Minibinder variants against a halobacterial winged helix-turn-helix protein

The target is a winged helix-turn-helix DNA-binding protein from Halobacteria, or one domain of it.

Target sequence: MRHSGTWMTVWDDRILEYIREKEGAAVGEISDSEGVRVSQPTVSRRCQKLAEHGLLTPLGNGVYVITDEGIAYLDEEYDAEAGAYMNAGEQNGPTASGQEKTNG

Starting binder sequence: SFEAIRTDRLFEDVQRIVKRAIRFLESGTISTDIAKNVYRRIQAAVAKVPNPRRFDGVLNRFKRAIDEAVAAQ

This is the structural model for those sequences.
Amino acid sequence: MRHSGTWMTVWDDRILEYIREKEGAAVGEISDSEGVRVSQPTVSRRCQKLAEHGLLTPLGNGVYVITDEGIAYLDEEYDAEAGAYMNAGEQNGPTASGQEKTNG
Amino acid sequence: SFEAIRTDRLFEDVQRIVKRAIRFLESGTISTDIAKNVYRRIQAAVAKVPNPRRFDGVLNRFKRAIDEAVAAQ
């Protein structure tokens, strides 16, 4: 089960899923989609709220892309209420020798 | 202690953002002014990390795309 925040609404998951699938989208495109059944002004407000909480990045002109946090939320690895990854405390800081990681 | 984790995730975010921003710039969905603003925001975010040179490749790719779009106006 996804770790949603009290600030989220029922359509936020559908919006995030659409933007992830399309690799970015404008609010008008999202509101026209078959999976998101709310008005464009409502989609716009939800995208702004999702970006405020770090799950989307606005590019401008109503265009949004999903963040790593947004993908992690959809994958049950990020707690949207806490605003933190599920395992945020496991990795040591920059002083640890394991700084270099492959981008898989 | 979480900066290293955030830095790795920031790198993936920036790669994704730049790829999509270039696509939207080339299709005309975002303007060159919007793309320049996105570029500046990325520069500001990566300047705060321990190894900002890690982002040079993706930033150079984005800058090249913006310059090409500006030249095409």
């Amino acid at each position: 089960m996804r770790h949603s925040g009290t600030w989220m609404t029922v359509w936020d998951d559908r919006i995030l899923e659409y933007i992830r699938e399309k690799e970015g989208a404008a609010v008008g495109e999202i509101s026209d989609s078959e999976g998101v059944r709310v008005s464009q002004p409502t989609v716009s407000r939800r995208c702004q709220k999702l970006a405020e909480h770090g799950l989307l990045t606005p590019l401008g002109n109503g265009v949004y892309v999903i963040t790593d946090e947004g993908i992690a939320y959809l994958d049950e690895e990020y707690d949207a209420e806490a605003g933190a990854y599920m395992n945020a405390g496991e990795q040591n800081g920059p002083t640890a020798s394991g700084q270099e990681k492959t981008n898989g | 202690s979480f900066e290293a984790i955030r830095t790795d995730r920031l790198f993936e975010d920036v790669q994704r953002i730049v790829k999509r921003a270039i696509r939207f710039l080339e299709s005309g969905t975002i303007s060159t002014d919007i793309a320049k603003n996105v570029y500046r925001r990325i520069q500001a975010a990566v300047a705060k990390v321990p190894n900002p040179r890690r982002f040079d490749g993706v930033l150079n790719r984005f800058k090249r795309a913006i310059d090409e779009a500006v030249a095409a106006q």

Nothing here rests on binding measurements; every structure and every effect is a prediction.

What does E12R do to the starting binder? E12, in the binder's first helix, only grazes target D68. With arginine there, the modelled interface improves greatly, and this variant becomes the current lead. R12 forms a salt bridge with D68, and the binder shifts its position on the target. A likely reason for the gain is that two acidic side chains no longer sit together; this comparison cannot separate that relief from the new bridge.

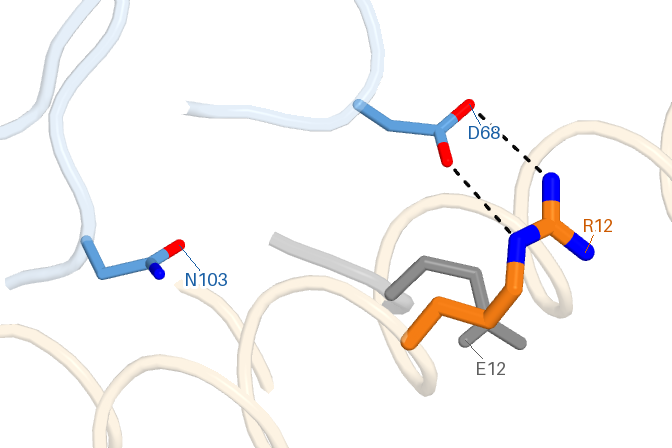
E12R is shown with target D68 and N103, with the old side chain in gray, the new one in orange and target residues in blue. Throughout, dashed lines are the polar contacts of just the one model drawn; the text counts only contacts that most of the models share.

How does the current lead respond to F2Q + D8N + E26R? All three lie in the first helix, where F2 rests against target E90 and Q91, while D8 and E26 have no lasting contact with the target. The variant is a better predicted binder, and all three substitutions are carried forward. Q2 just brushes target A88 and G89, and N8 and R26 stay clear of the interface. The set removes negative charge, which may suit an acidic target, but no single substitution can be credited.

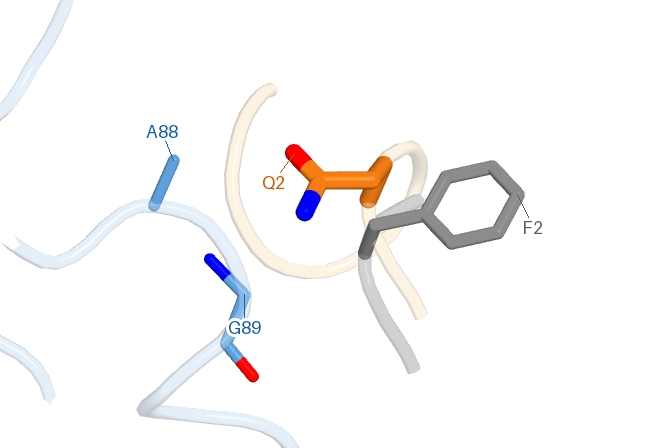
F2Q is shown near target A88 and G89, with the old binder superimposed on the new pose.

What happens with R41T? From the binder's second helix, R41 donates a hydrogen bond to the backbone of target P58. The substitution is predicted to destabilize the complex severely and is not kept. T41 makes no consistent contact with the target, probably because threonine is too short to span the gap that arginine crosses.

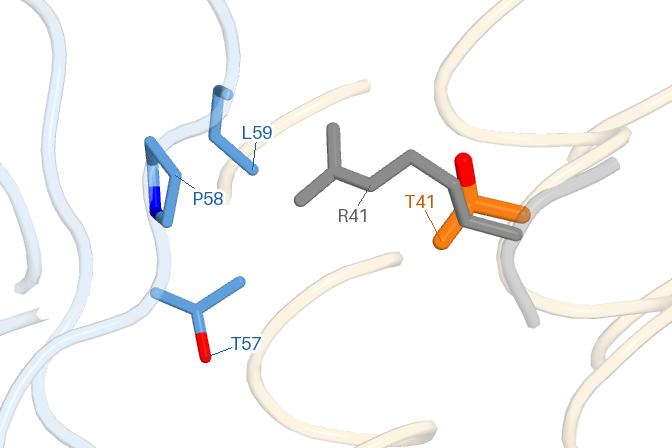
R41T is shown opposite target T57, P58 and L59.

What is the effect of S1Y at the binder's amino terminus? S1 has no regular partner on the target. The modelled interaction gets much weaker, so the current lead stands. Y1 lightly touches target G89, and elsewhere binder T29 loses its backbone hydrogen bond to target N61. The bulky ring may disturb how the binder sits, although these contacts do not fully explain so large a loss.

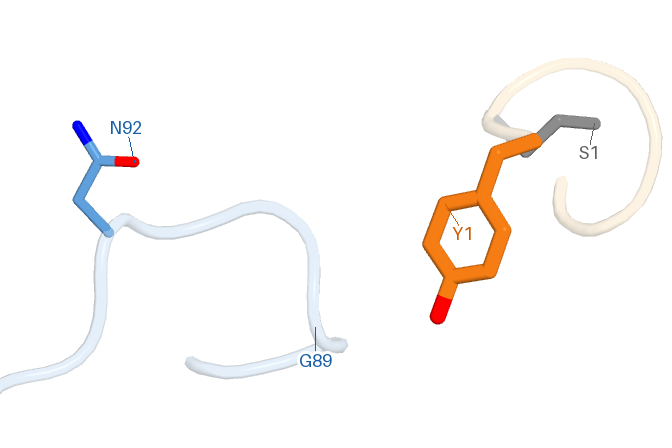
S1Y is shown with target G89 and N92.

How does R20A fare? R20, in the first helix, lies against target E23 and V65, forming both a salt bridge with E23 and a hydrogen bond to its backbone. The substitution is expected to enhance affinity, and it joins the current lead. A20 makes only light contact with target E23, L59 and V65, but its neighbors rearrange. Binder K19 takes over the salt bridge with E23, binder F24 trades target L59 for A25, and binder R16 loses its packing against target V65 and I66. A small residue here may give the surrounding side chains room to settle more favorably.

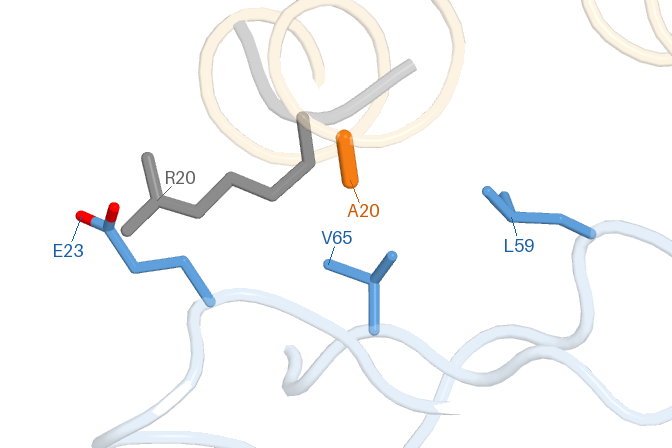
R20A is shown beside target E23, L59 and V65.

What comes of R9Y + R12H + F24T? Along the first helix, R9 leans on target D68 and Y85, R12 pairs with D68, and F24 covers target G24, A25 and V63. The modelled interface deteriorates sharply, and the set is dropped. Y9 keeps the same partners, but H12 scarcely reaches D68 and T24 only skims target L59 and V63. Losing a charge pair and an aromatic contact together may be too costly, though the share of each substitution is unknown.

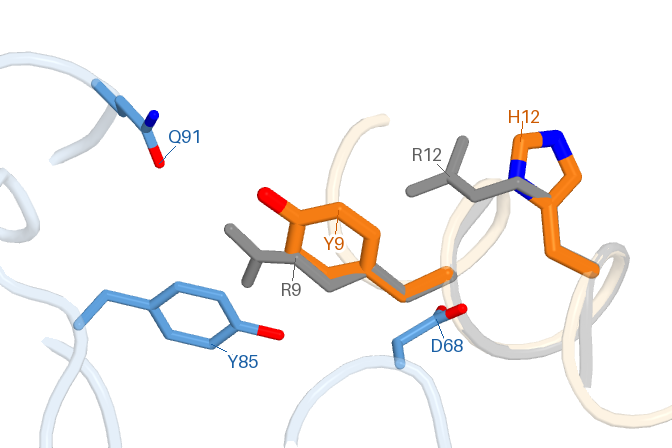
R9Y and R12H are shown with target D68, Y85 and Q91, with the old binder superimposed on the new pose.

Does A21V change the prediction? A21, in the first helix, is just within reach of target L59. Predicted affinity stays about the same, and the current lead keeps alanine. V21 sits more fully against L59, which binder I30 now also contacts. There seems to be room for a small branched side chain, but little to gain from it.

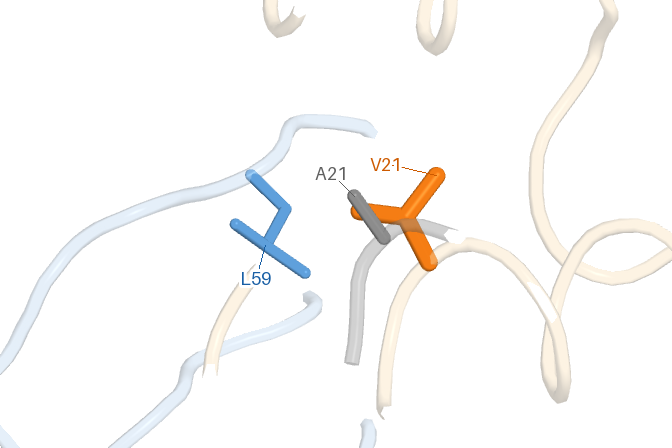
A21V is shown next to target L59.

What about I17V, one helical turn earlier? Binder I17 rests on target T57. The modelled interaction is essentially unchanged, so isoleucine stays. V17 still meets T57 and also contacts target V65, suggesting that either branched hydrophobic side chain can cover this part of the target's strands.

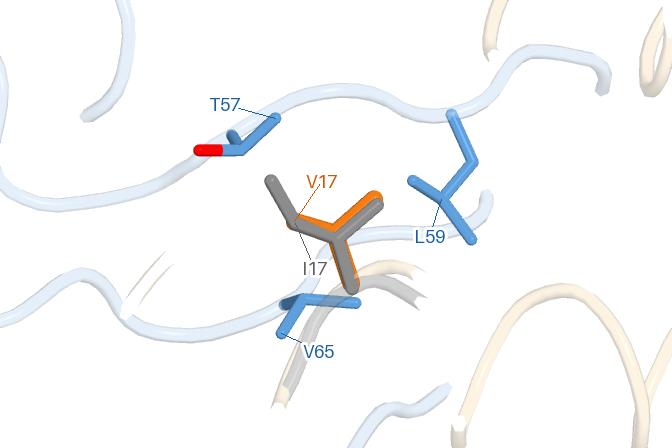
I17V is shown facing target T57, L59 and V65.

How does T7E affect the complex? T7 belongs to the binder's first helix and has no persistent contact with the target. The variant is neither a better nor a poorer predicted binder and is not adopted. E7 also finds no partner, so its charge is probably too far from the target to matter.

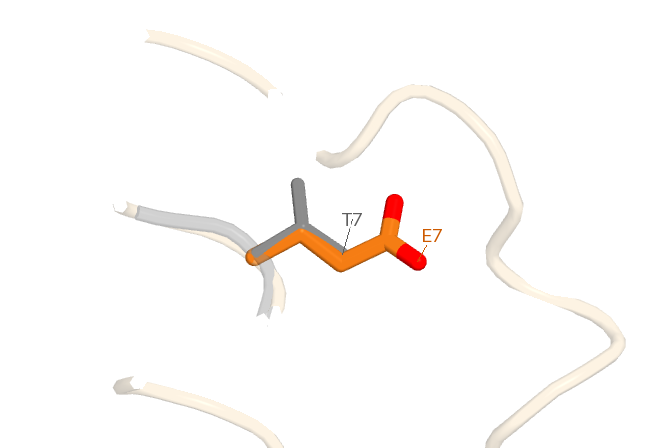
T7E is shown with no target residue close enough to be drawn.

What follows from R16I + A21Q + T29I? Binder R16 forms a salt bridge with target D68 and lies against I71, A21 grazes target L59, and T29, in the loop after the first helix, makes a backbone hydrogen bond to target N61. This variant is a far poorer predicted binder and is set aside. It cannot be placed reliably on the target, so no new contacts can be described. A longer, polar glutamine beside hydrophobic L59 is one possible cause, but the combination leaves that open.

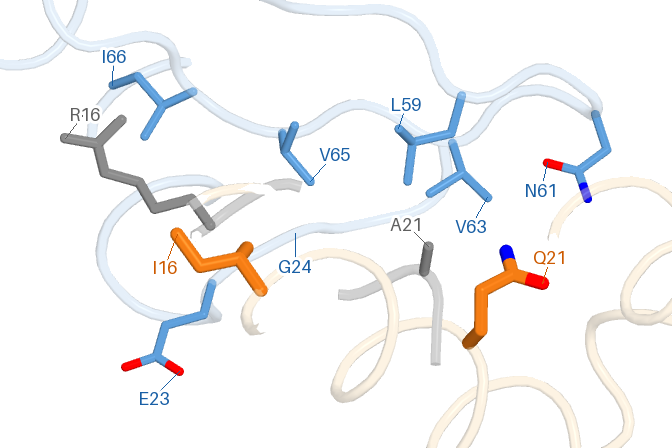
R16I and A21Q are shown with target residues including E23, L59, V63, V65 and I66.

How does I17V + T29I + N60R compare with the current lead? I17 contacts target T57, T29 bonds through its backbone to target N61, and N60, in the binder's third helix, has no stable target contact. The modelled interface holds roughly level, and none of the three is taken up. V17 touches target T57 and V65, I29 preserves the bond to N61, and R60 remains unengaged. Position 29 probably accepts isoleucine here because its hydrogen bond does not need the threonine hydroxyl.

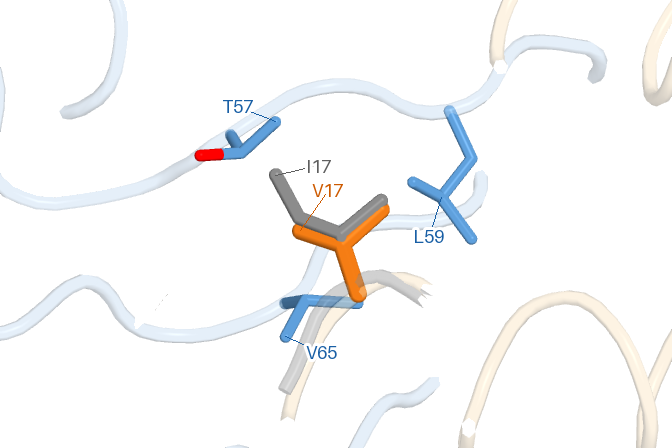
I17V, one of the three substitutions, is shown with target T57, L59 and V65.

What does D13N do? D13, in the first helix, sits against target T67 and hydrogen bonds to the backbone of D68, placing its negative charge near target D68 and E69. The predicted stability of the complex hardly moves, and aspartate is retained. N13 keeps the hydrogen bond and lies against T67 and D68. Since removing the charge brings no clear benefit, the bond that both residues make may matter more than the repulsion.

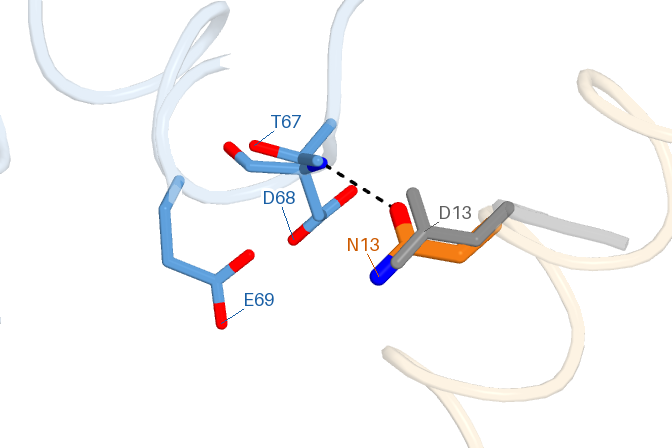
D13N is shown beside target T67, D68 and E69.

What is the result of R16M? Binder R16 pairs with target D68 and rests against I71. Expected affinity is much as before, leaving the current lead in place. M16 contacts target T67 and I71, and binder D13 no longer has its charge close to D68. Nonpolar packing and reduced repulsion may together offset the missing salt bridge.

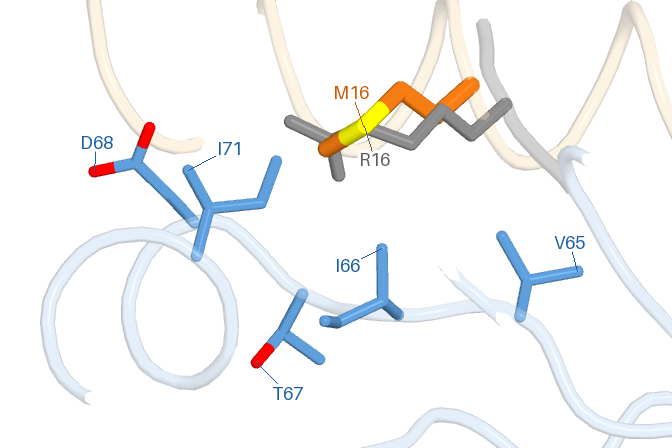
R16M is shown among target V65, I66, T67, D68 and I71.

How does the interface take R23Q + I34F + V38Y? R23, in the first helix, hydrogen bonds to the backbone of target K22, E23 and G24; in the second helix, I34 lies over target G60 and V38 over L59. The combination is expected to reduce affinity greatly and is not carried forward. Q23 has no lasting target contact, F34 spreads across G60 and N61, and Y38 stays on L59. The binder shifts, bringing its A21 and I30 against L59, while its R41 loses the hydrogen bond to target P58. The shorter glutamine and the two larger rings may together cost the binder its hold on the target's backbone at both sites.

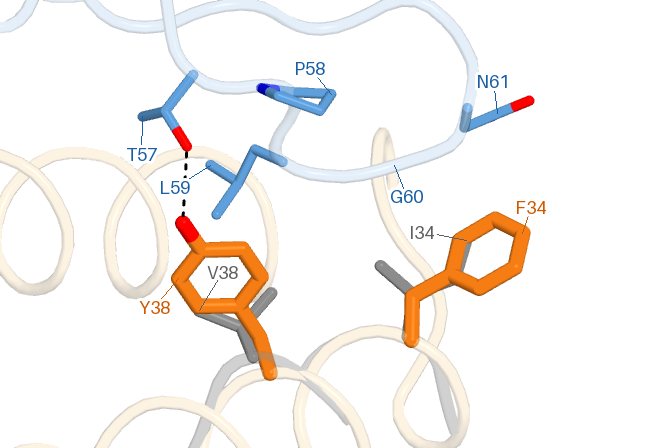
V38Y and I34F are shown along target T57, P58, L59, G60 and N61.

Where does S1N leave the design? Binder S1 makes no sustained contact with the target. The modelled interaction is about as strong as before, and serine remains. N1 is similarly unengaged, which suggests that the terminus accommodates a small polar residue more readily than a tyrosine ring.

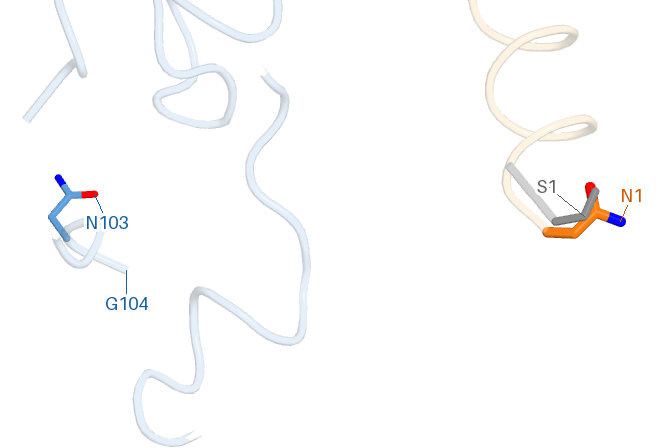
S1N is shown with target N103 and G104.

What difference, if any, does R12V make? In the current lead, R12 forms a salt bridge with target D68. The variant is a comparable predicted binder and does not replace it. V12 loses touch with the target, while binder R16 moves from target D68 and I71 to V65 and I66. Both salt bridges to D68 disappear at no clear cost, so the gain from E12R probably owes more to removing glutamate than to adding arginine.

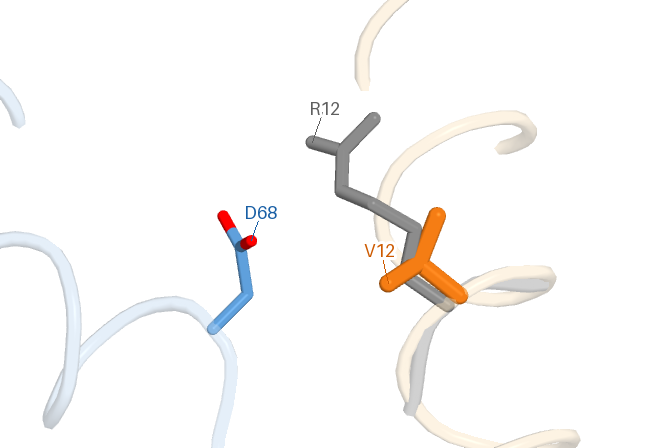
R12V is shown opposite target D68.

How does F24V perform? The ring of binder F24 lies across target G24, A25 and V63. The modelled interface neither improves nor deteriorates appreciably, and phenylalanine is kept. V24 makes only glancing contact with target L59 and V63, and binder I30 no longer rests on V63. The contacts do not explain this tolerance, but it suggests that losing the ring is not enough to account for the outcome of R9Y + R12H + F24T.

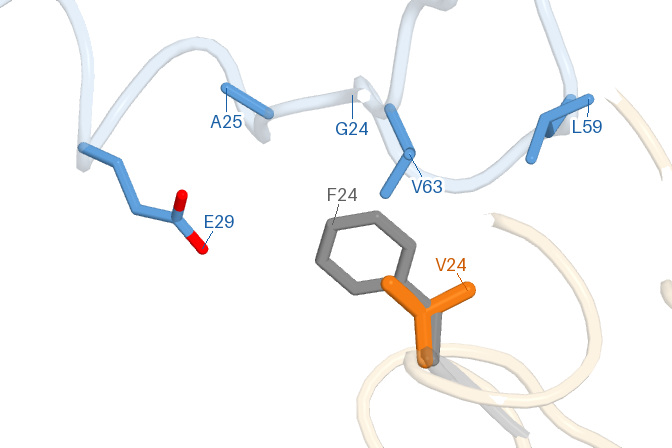
F24V is shown with target G24, A25, E29, L59 and V63.

The best design overall carries F2Q + D8N + E12R + R20A + E26R. It is a far better predicted binder than the starting sequence, and its interface is modelled with confidence.

Final binder sequence: SQEAIRTNRLFRDVQRIVKAAIRFLRSGTISTDIAKNVYRRIQAAVAKVPNPRRFDGVLNRFKRAIDEAVAAQ

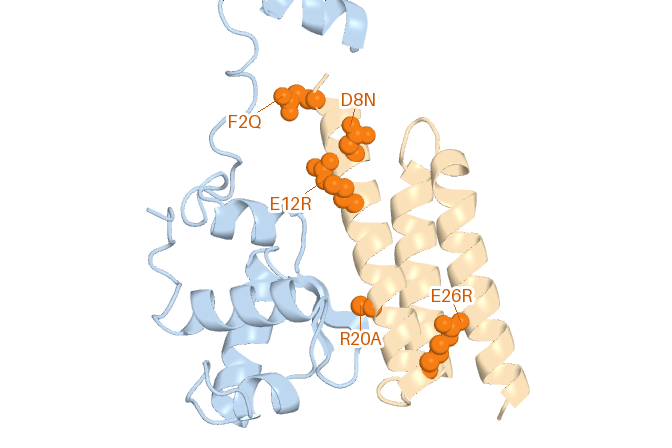
The whole final complex is shown with the target in pale blue, the binder in pale orange and the side chains that differ from the start as orange spheres.

What, then, does this target want from a binder? The predictions favor long hydrogen bond donors that reach its backbone. The clearest case is binder R41 at target P58; binder R23 plays a similar part at target K22 to G24, though it is never varied alone. Around target D68, they favor a non-acidic residue at binder position 12, where arginine and valine both serve. Nearby, binder R9 rests on target D68 and Y85, position 13 takes aspartate or asparagine, and position 16 takes arginine or methionine.

Across the target's strands and adjoining loops, the predictions favor a hydrophobic binder face: isoleucine or valine at 17, alanine or valine at 21, phenylalanine or valine at 24, and I30, I34 and V38 alongside. Alanine is preferred to arginine at 20, with binder K19 pairing with target E23, while the backbone at 29 bonds to target N61. They argue against glutamate at 12, threonine at 41 and tyrosine at 1. Aromatic rings at 34 and 38, glutamine at 21 or 23, isoleucine at 16 and the set R9Y + R12H + F24T also call for caution, although the evidence against them comes only from combined substitutions.